# Minibinder variants against YdbL

The target is the probable chaperone-like protein YdbL from Escherichia coli.

Target sequence: LTLDEARTQGRVGETFYGYLVALKTDAETEKLVADINAERKASYQQLAKQNNVSVDDIAKLAGQKLVARAKPGEYVQGINGKWVRKF

Starting binder sequence: SLSKKELFKEVEKILKGLRKELLKIYKEKKGKGEADDTEEDALKMYQAARRILFKEARESDDPDEALEKARKFAEVAIRFMFLDNVENLRNQ

Predicted complex (target, then binder):
């Protein structure tokens, strides 16, 4: 399962906090999300250390951009916290 | 050393500059046909950075350190707007 396949199939969604959420409960989807989020966290930790800022603040900035960059048909977290399929 | 009042004033200056730069980057990307987001998305990144920086400034016990962090954070925000780092994260 690739990340692009999971996005297209509605199995994952982007959050404003910089991390994916599994939208399906199968083990393949949850493993993909865990693996990607571990890699993202490591990247945020490196940037946070290099710039002397918190990991969570870095992740929130990345989340704004990742949500903005989501393609039509992919799921993102809306302002009210609900999942929205981009148009 | 900075007072808290001076810190808030300096953070506002940083945020004013950040807003200008994020909108400039968006406009430059749009002019090249490279924009993959909207002006509203650039302003949302600015609003997120504003909330974070004022929260950090309000909660800080060390205004000089808080100001240094605010400057670095603004640089990171610019990098994400411009950026290759977000594409790596999307594709990881």
């Amino acid at each position: 399962l690739t990340l692009d396949e999971a996005r297209t199939q509605g199995r994952v969604g982007e959050t404003f906090y910089g991390y994916l959420v599994a939208l399906k409960t199968d083990a393949e989807t949850e493993k993909l999300v865990a693996d990607i989020n571990a890699e993202r966290k490591a990247s945020y930790q490196q940037l946070a250390k290099q710039n002397n800022v918190s990991v969570d603040d870095i992740a929130k900035l990345a989340g704004q951009k990742l949500v903005a960059r989501a393609k039509p048909g992919e799921y993102v977290q809306g302002i009210n916290g609900k999942w929205v399929r981009k148009f | 050393s900075l007072s808290k009042k001076e810190l808030f004033k300096e953070v506002e200056k940083i945020l004013k500059g950040l807003r200008k730069e994020l909108l400039k980057i968006y406009k430059e990307k749009k002019g090249k046909g490279e924009a993959d987001d909207t002006e509203e998305d650039a302003l949302k990144m600015y609003q997120a950075a504003r909330r974070i920086l004022f929260k950090e400034a309000r909660e800080s016990d060390d205004p000089d350190e808080a100001l240094e962090k605010a400057r670095k954070f603004a640089e990171v925000a610019i990098r994400f707007m411009f950026l290759d780092n977000v594409e790596n994260l999307r594709n990881q």

All structures and binding outcomes here are computed predictions, and none has been measured in an experiment.

## Design 1

With F73Y/F80D/E87Q, the binder is expected to bind far less tightly than the starting sequence, which remains the current lead. In the lead, F73 on binder helix 3 rests against target V53, D57 and L61, and F80 covers target I58, L61 and A62. Binder E87 forms a salt bridge with target R69. The variant cannot be placed reliably. Burying a charged aspartate in a nonpolar patch is a likely cost, though the mutations are not tested separately.

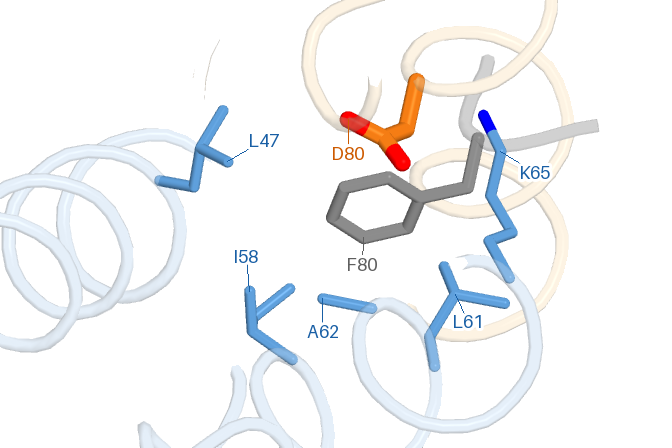
F80D is shown with the old side chain in gray, the new one in orange, and target L47, I58, L61, A62 and K65 in blue. These views use one predicted model apiece and draw its polar contacts as dashes; some don't hold up in repeat predictions, and the text doesn't count them.

## Design 2

For D37Y/K44Y/F80L, the predicted verdict is an impaired binder. Tyrosine cannot keep the salt bridge from binder loop residue D37 to target K65, while binder K44 only grazes target Q64. Leucine keeps position 80 nonpolar but changes its shape. The model finds no dependable pose, so lost charge pairing and altered packing both remain possible causes.

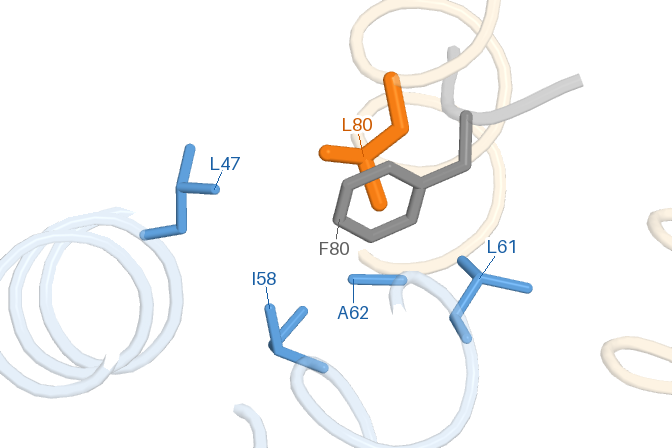
F80L is shown beside target L47, I58, L61 and A62.

## Design 3

D36M/K72Y/F73Q is predicted to make the binder far less potent at binding than the current lead. It removes the salt bridge from binder D36 to target R69 and replaces K72, which hardly reaches target N51. The new contacts are uncertain, but a polar glutamine at binder position 73 probably covers target V53 and L61 poorly.

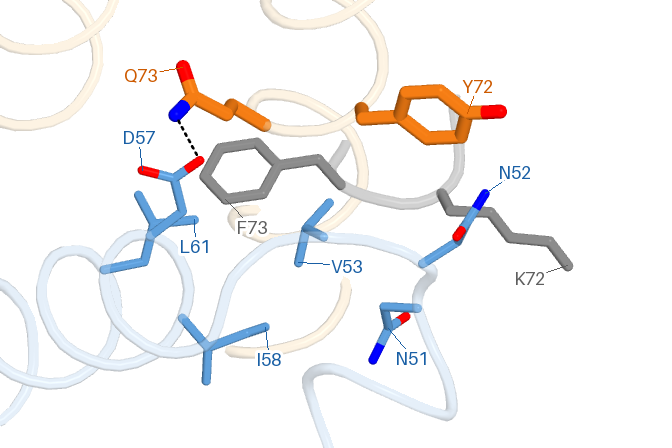
F73Q and K72Y are shown with target N51, N52, V53, D57, I58 and L61.

## Design 4

With F73H/V76S/Q92Y, the binder's modelled hold on the target loosens greatly, and its placement becomes uncertain. In the lead, binder V76 lies against target N51 and I58, while the terminal Q92 makes only glancing contact. Histidine and serine make binder positions 73 and 76 more polar, which may weaken the nonpolar face of helix 3.

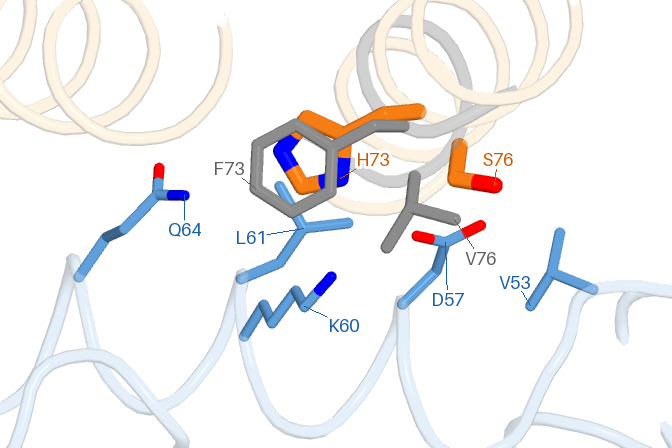
F73H and V76S are shown near target V53, D57, K60, L61 and Q64, with the old binder laid onto the new pose.

## Design 5

With D41M/F73K/L89W, the binder is expected to bind far less tightly. In the lead, binder D41 meets target A68, and binder L89 lies against target R40 and Y44, with a backbone hydrogen bond to R40. No trustworthy pose emerges for the variant. Lysine would bring a charge next to target V53 and L61, and tryptophan may be too bulky for the leucine's site.

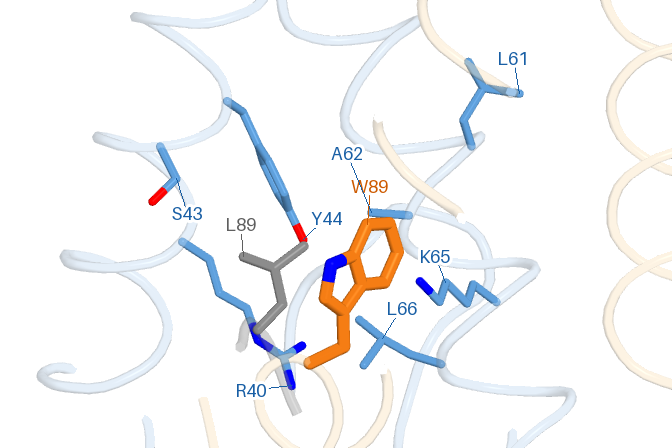
L89W is shown with target residues including R40, S43, Y44 and L66.

## Design 6

The computed verdict on D37Y/K69F/M81Q is an impaired binder, with no well-defined pose. In the lead, binder K69 only brushes target N52 and V53, as binder M81 does target K65. The clearest loss is the salt bridge from binder D37 to target K65. Design 2 shares D37Y, which casts suspicion on that mutation without isolating it.

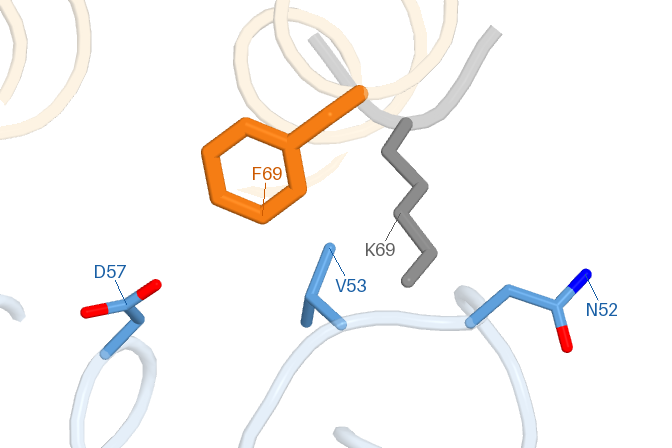
K69F is shown beside target N52, V53 and D57.

## Design 7

K72S/V76S/R90Y is predicted to leave the binder about equally potent at binding, and it is not carried forward. The pose shifts, and both serines hydrogen-bond to target D57. Binder R90 pairs with target E74 but sits near the like charges of target R7 and K71. Tyrosine removes that repulsion, hydrogen-bonds to E74 and lies against target R7, L66, R69 and A70. The salt bridges from binder D36 and D37 disappear, so gains and losses may cancel.

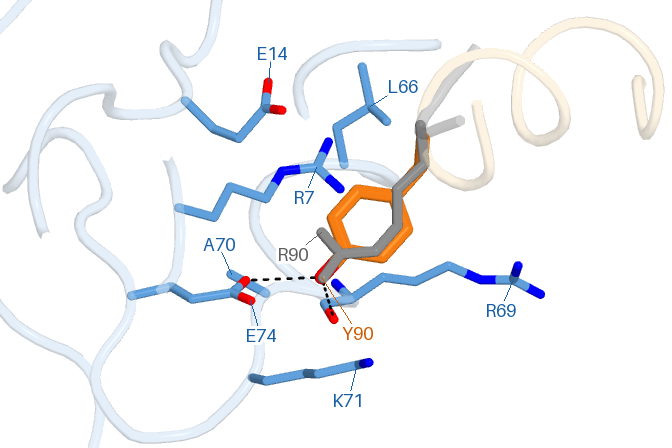
R90Y is shown with target R7, E14, L66, R69, A70, K71 and E74.

## Design 8

With Q92I, the binder's predicted hold tightens slightly, and this variant becomes the current lead. The binder's terminal glutamine only skims target L3, I36, E39 and R40, whereas isoleucine settles against I36 and E39. Elsewhere, binder R90 gains contact with target L66, and binder F80 loses contact with target I58. Extra nonpolar packing at the chain end plausibly explains the small gain.

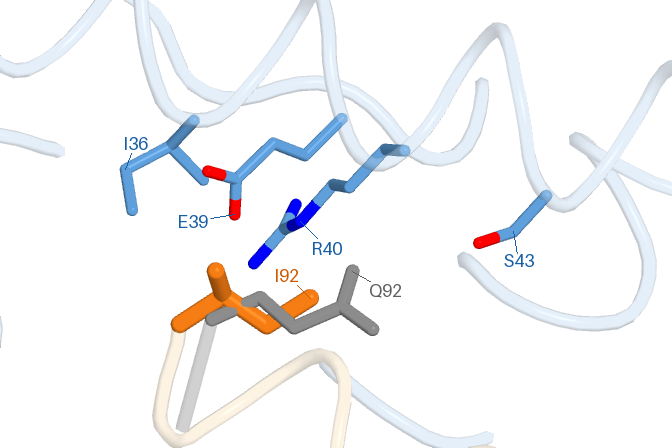
Q92I is shown beside target I36, E39, R40 and S43.

## Design 9

With R51S/A77W/L83W, the binder is expected to bind about as tightly as the current lead, which stays in place. In a shifted pose, binder W77 keeps the alanine's contact with target L61 and adds a hydrogen bond to target Q64. Binder W83 reaches target L47, and binder S51 meets target I79. Binder D41 now pairs with target R69, but D36 and D37 lose their salt bridges. The changes seem to trade contacts without net benefit.

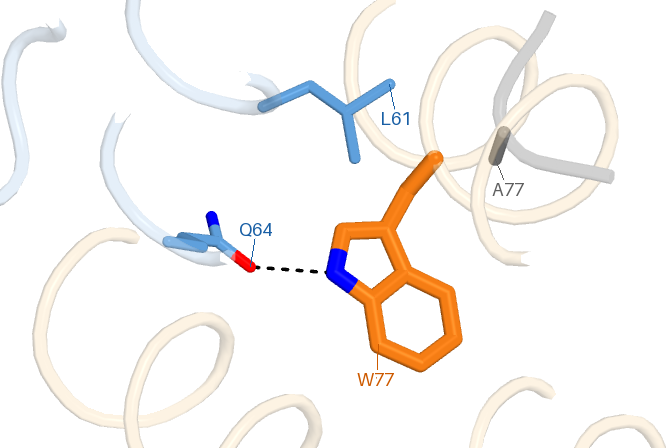
A77W is shown beside target L61 and Q64.

## Design 10

For A48N/E87Q/I92G, the predicted verdict is a severely impaired binder that cannot be positioned with confidence. Asparagine adds bulk and polarity where A48, on binder helix 2, fits against target Q64. E87Q removes the charge that pairs with target R69, and I92G removes the side chain lying on target I36 and E39. Any of these could contribute.

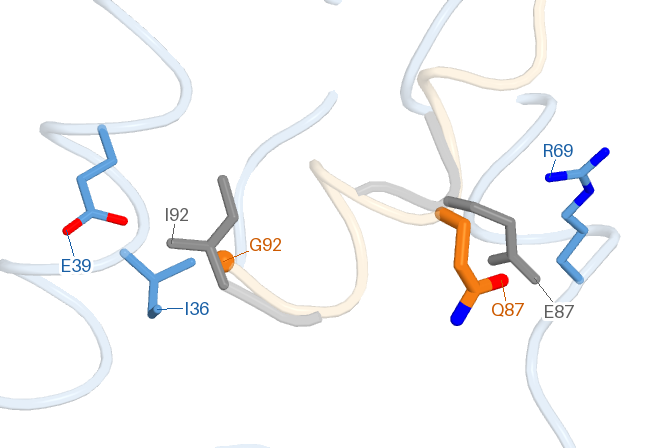
I92G and E87Q are shown with target I36, E39 and R69.

## Design 11

F73L/F80I/M81Q is predicted to make the binder far more potent at binding, and all three mutations join Q92I in the current lead. Binder L73 keeps contact with target V53 and D57 but gives up L61, which binder I52 now reaches. Binder I80 retains target L61 and A62 and exchanges L47 for K65. Binder Q81 forms a backbone hydrogen bond with target K65, which methionine scarcely touched.

Smaller aliphatic side chains may let the helices sit together more snugly, even though binder E87 loses its salt bridge to target R69. No single mutation can take the credit, and M81Q also appears in the impaired design 6.

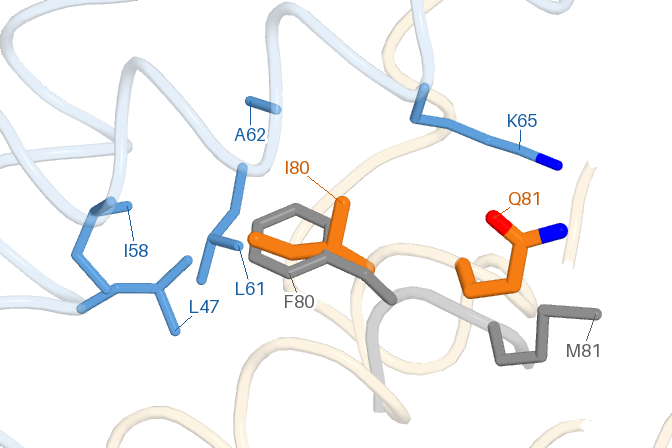
F80I and M81Q are shown with target L47, I58, L61, A62 and K65.

## Design 12

With D36K/V76I/R90P, the computed hold tightens slightly, and the current lead takes on all three mutations. Binder K36 has no stable contact in place of the aspartate's salt bridge to target R69. Binder I76 presents a larger nonpolar side chain to the same target residues, N51 and I58. Binder P90 lies against target S43 and Q46, while I92 reaches target L47. Removing the arginine's charge from beside target R7 and K71 may help offset its lost pairing with target E74.

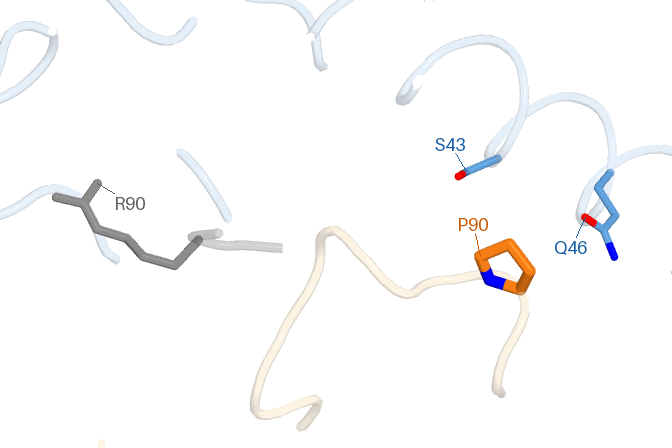
R90P is shown beside target S43 and Q46, with the old binder laid onto the new pose.

## Design 13

With L83A, the binder is expected to bind about as tightly, so the current lead is retained. Binder loop residue L83 only grazes target K65. In the variant, binder A83 and D84 make backbone hydrogen bonds with target R69, while binder I92 leaves target L47. The leucine side chain appears to contribute little.

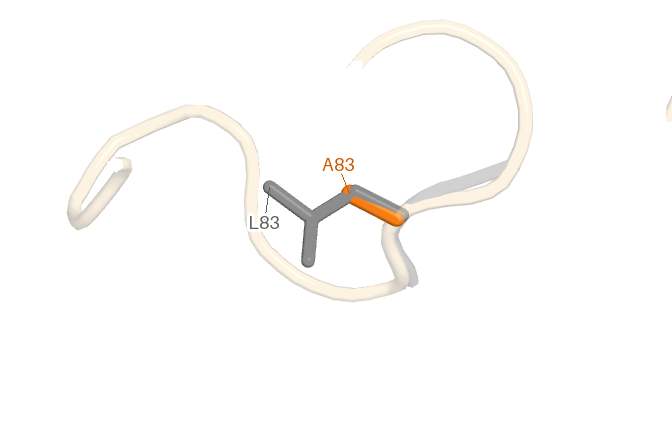
L83A is shown with no target residue close enough to be drawn.

## Design 14

The predicted verdict on P90A is an equivalent binder, and the current lead keeps its proline. Alanine gives up the packing against target S43 and Q46 and finds no lasting replacement. This suggests that the proline's own contacts matter little.

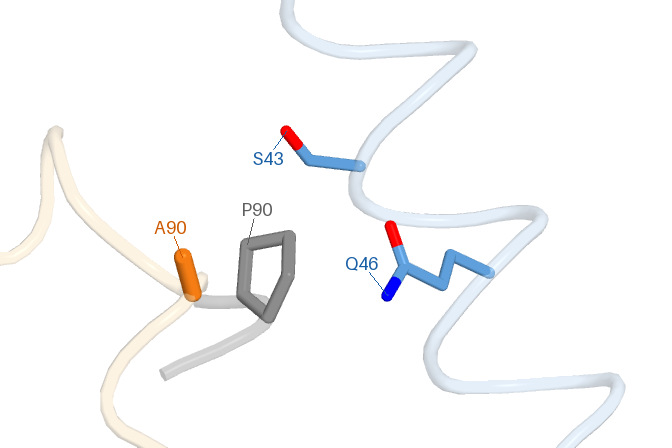
P90A is shown beside target S43 and Q46.

## Design 15

E21K/Q47E/A74S is predicted to leave the binder about as potent at binding as the current lead, and it is not adopted. These positions, on binder helices 1, 2 and 3 respectively, make no persistent target contact before or after mutation. That fits the neutral outcome, despite small changes elsewhere in the interface.

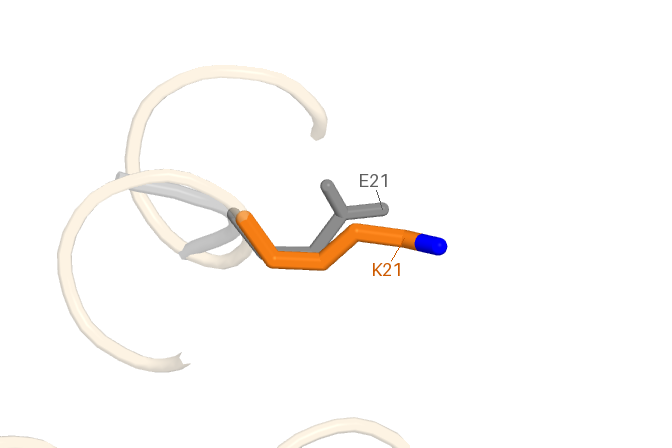
E21K is shown with no target residue near enough to be drawn.

## The best design and what the target favors

Design 12 is the best overall, with far better predicted binding than the start. It carries D36K/F73L/V76I/F80I/M81Q/R90P/Q92I.

Final binder sequence: SLSKKELFKEVEKILKGLRKELLKIYKEKKGKGEAKDTEEDALKMYQAARRILFKEARESDDPDEALEKARKLAEIAIRIQFLDNVENLPNI

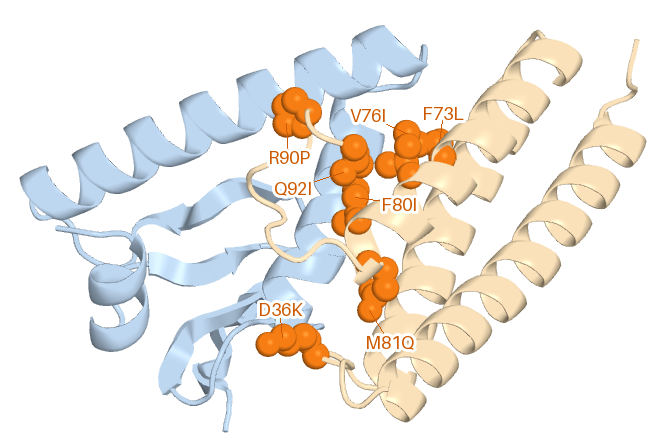
The final complex is shown with the target in pale blue, the binder in pale orange, and side chains that differ from the start as orange spheres.

The predictions favor a nonpolar binder face over target V53, I58, L61 and A62, supplied by binder I52, L73, I76, A77 and I80. The largest gain comes with leucine at 73, isoleucine at 80 and glutamine at 81 together. Every design with tyrosine, glutamine, histidine or lysine at 73, or aspartate at 80, fares far worse, although each also carries other mutations. Keeping position 80 nonpolar is no guarantee, since the F80L combination also falls behind.

Around this core, the best model pairs binder D37 with target K65 and binder E87 with target R69. Designs that replace either acid fare worse, so keeping both is prudent, although each salt bridge can vanish without a net penalty when other contacts change. In the binder's tail, V86 covers target L66, L89 rests on target Y44, and isoleucine is slightly favored over glutamine at 92. Binder positions 83 and 90 tolerate varied side chains. Overall, the predictions favor medium-sized aliphatic side chains at 73, 76 and 80 with acidic partners for the target's nearby positive charges, and they disfavor polar or charged groups at 73 and 80.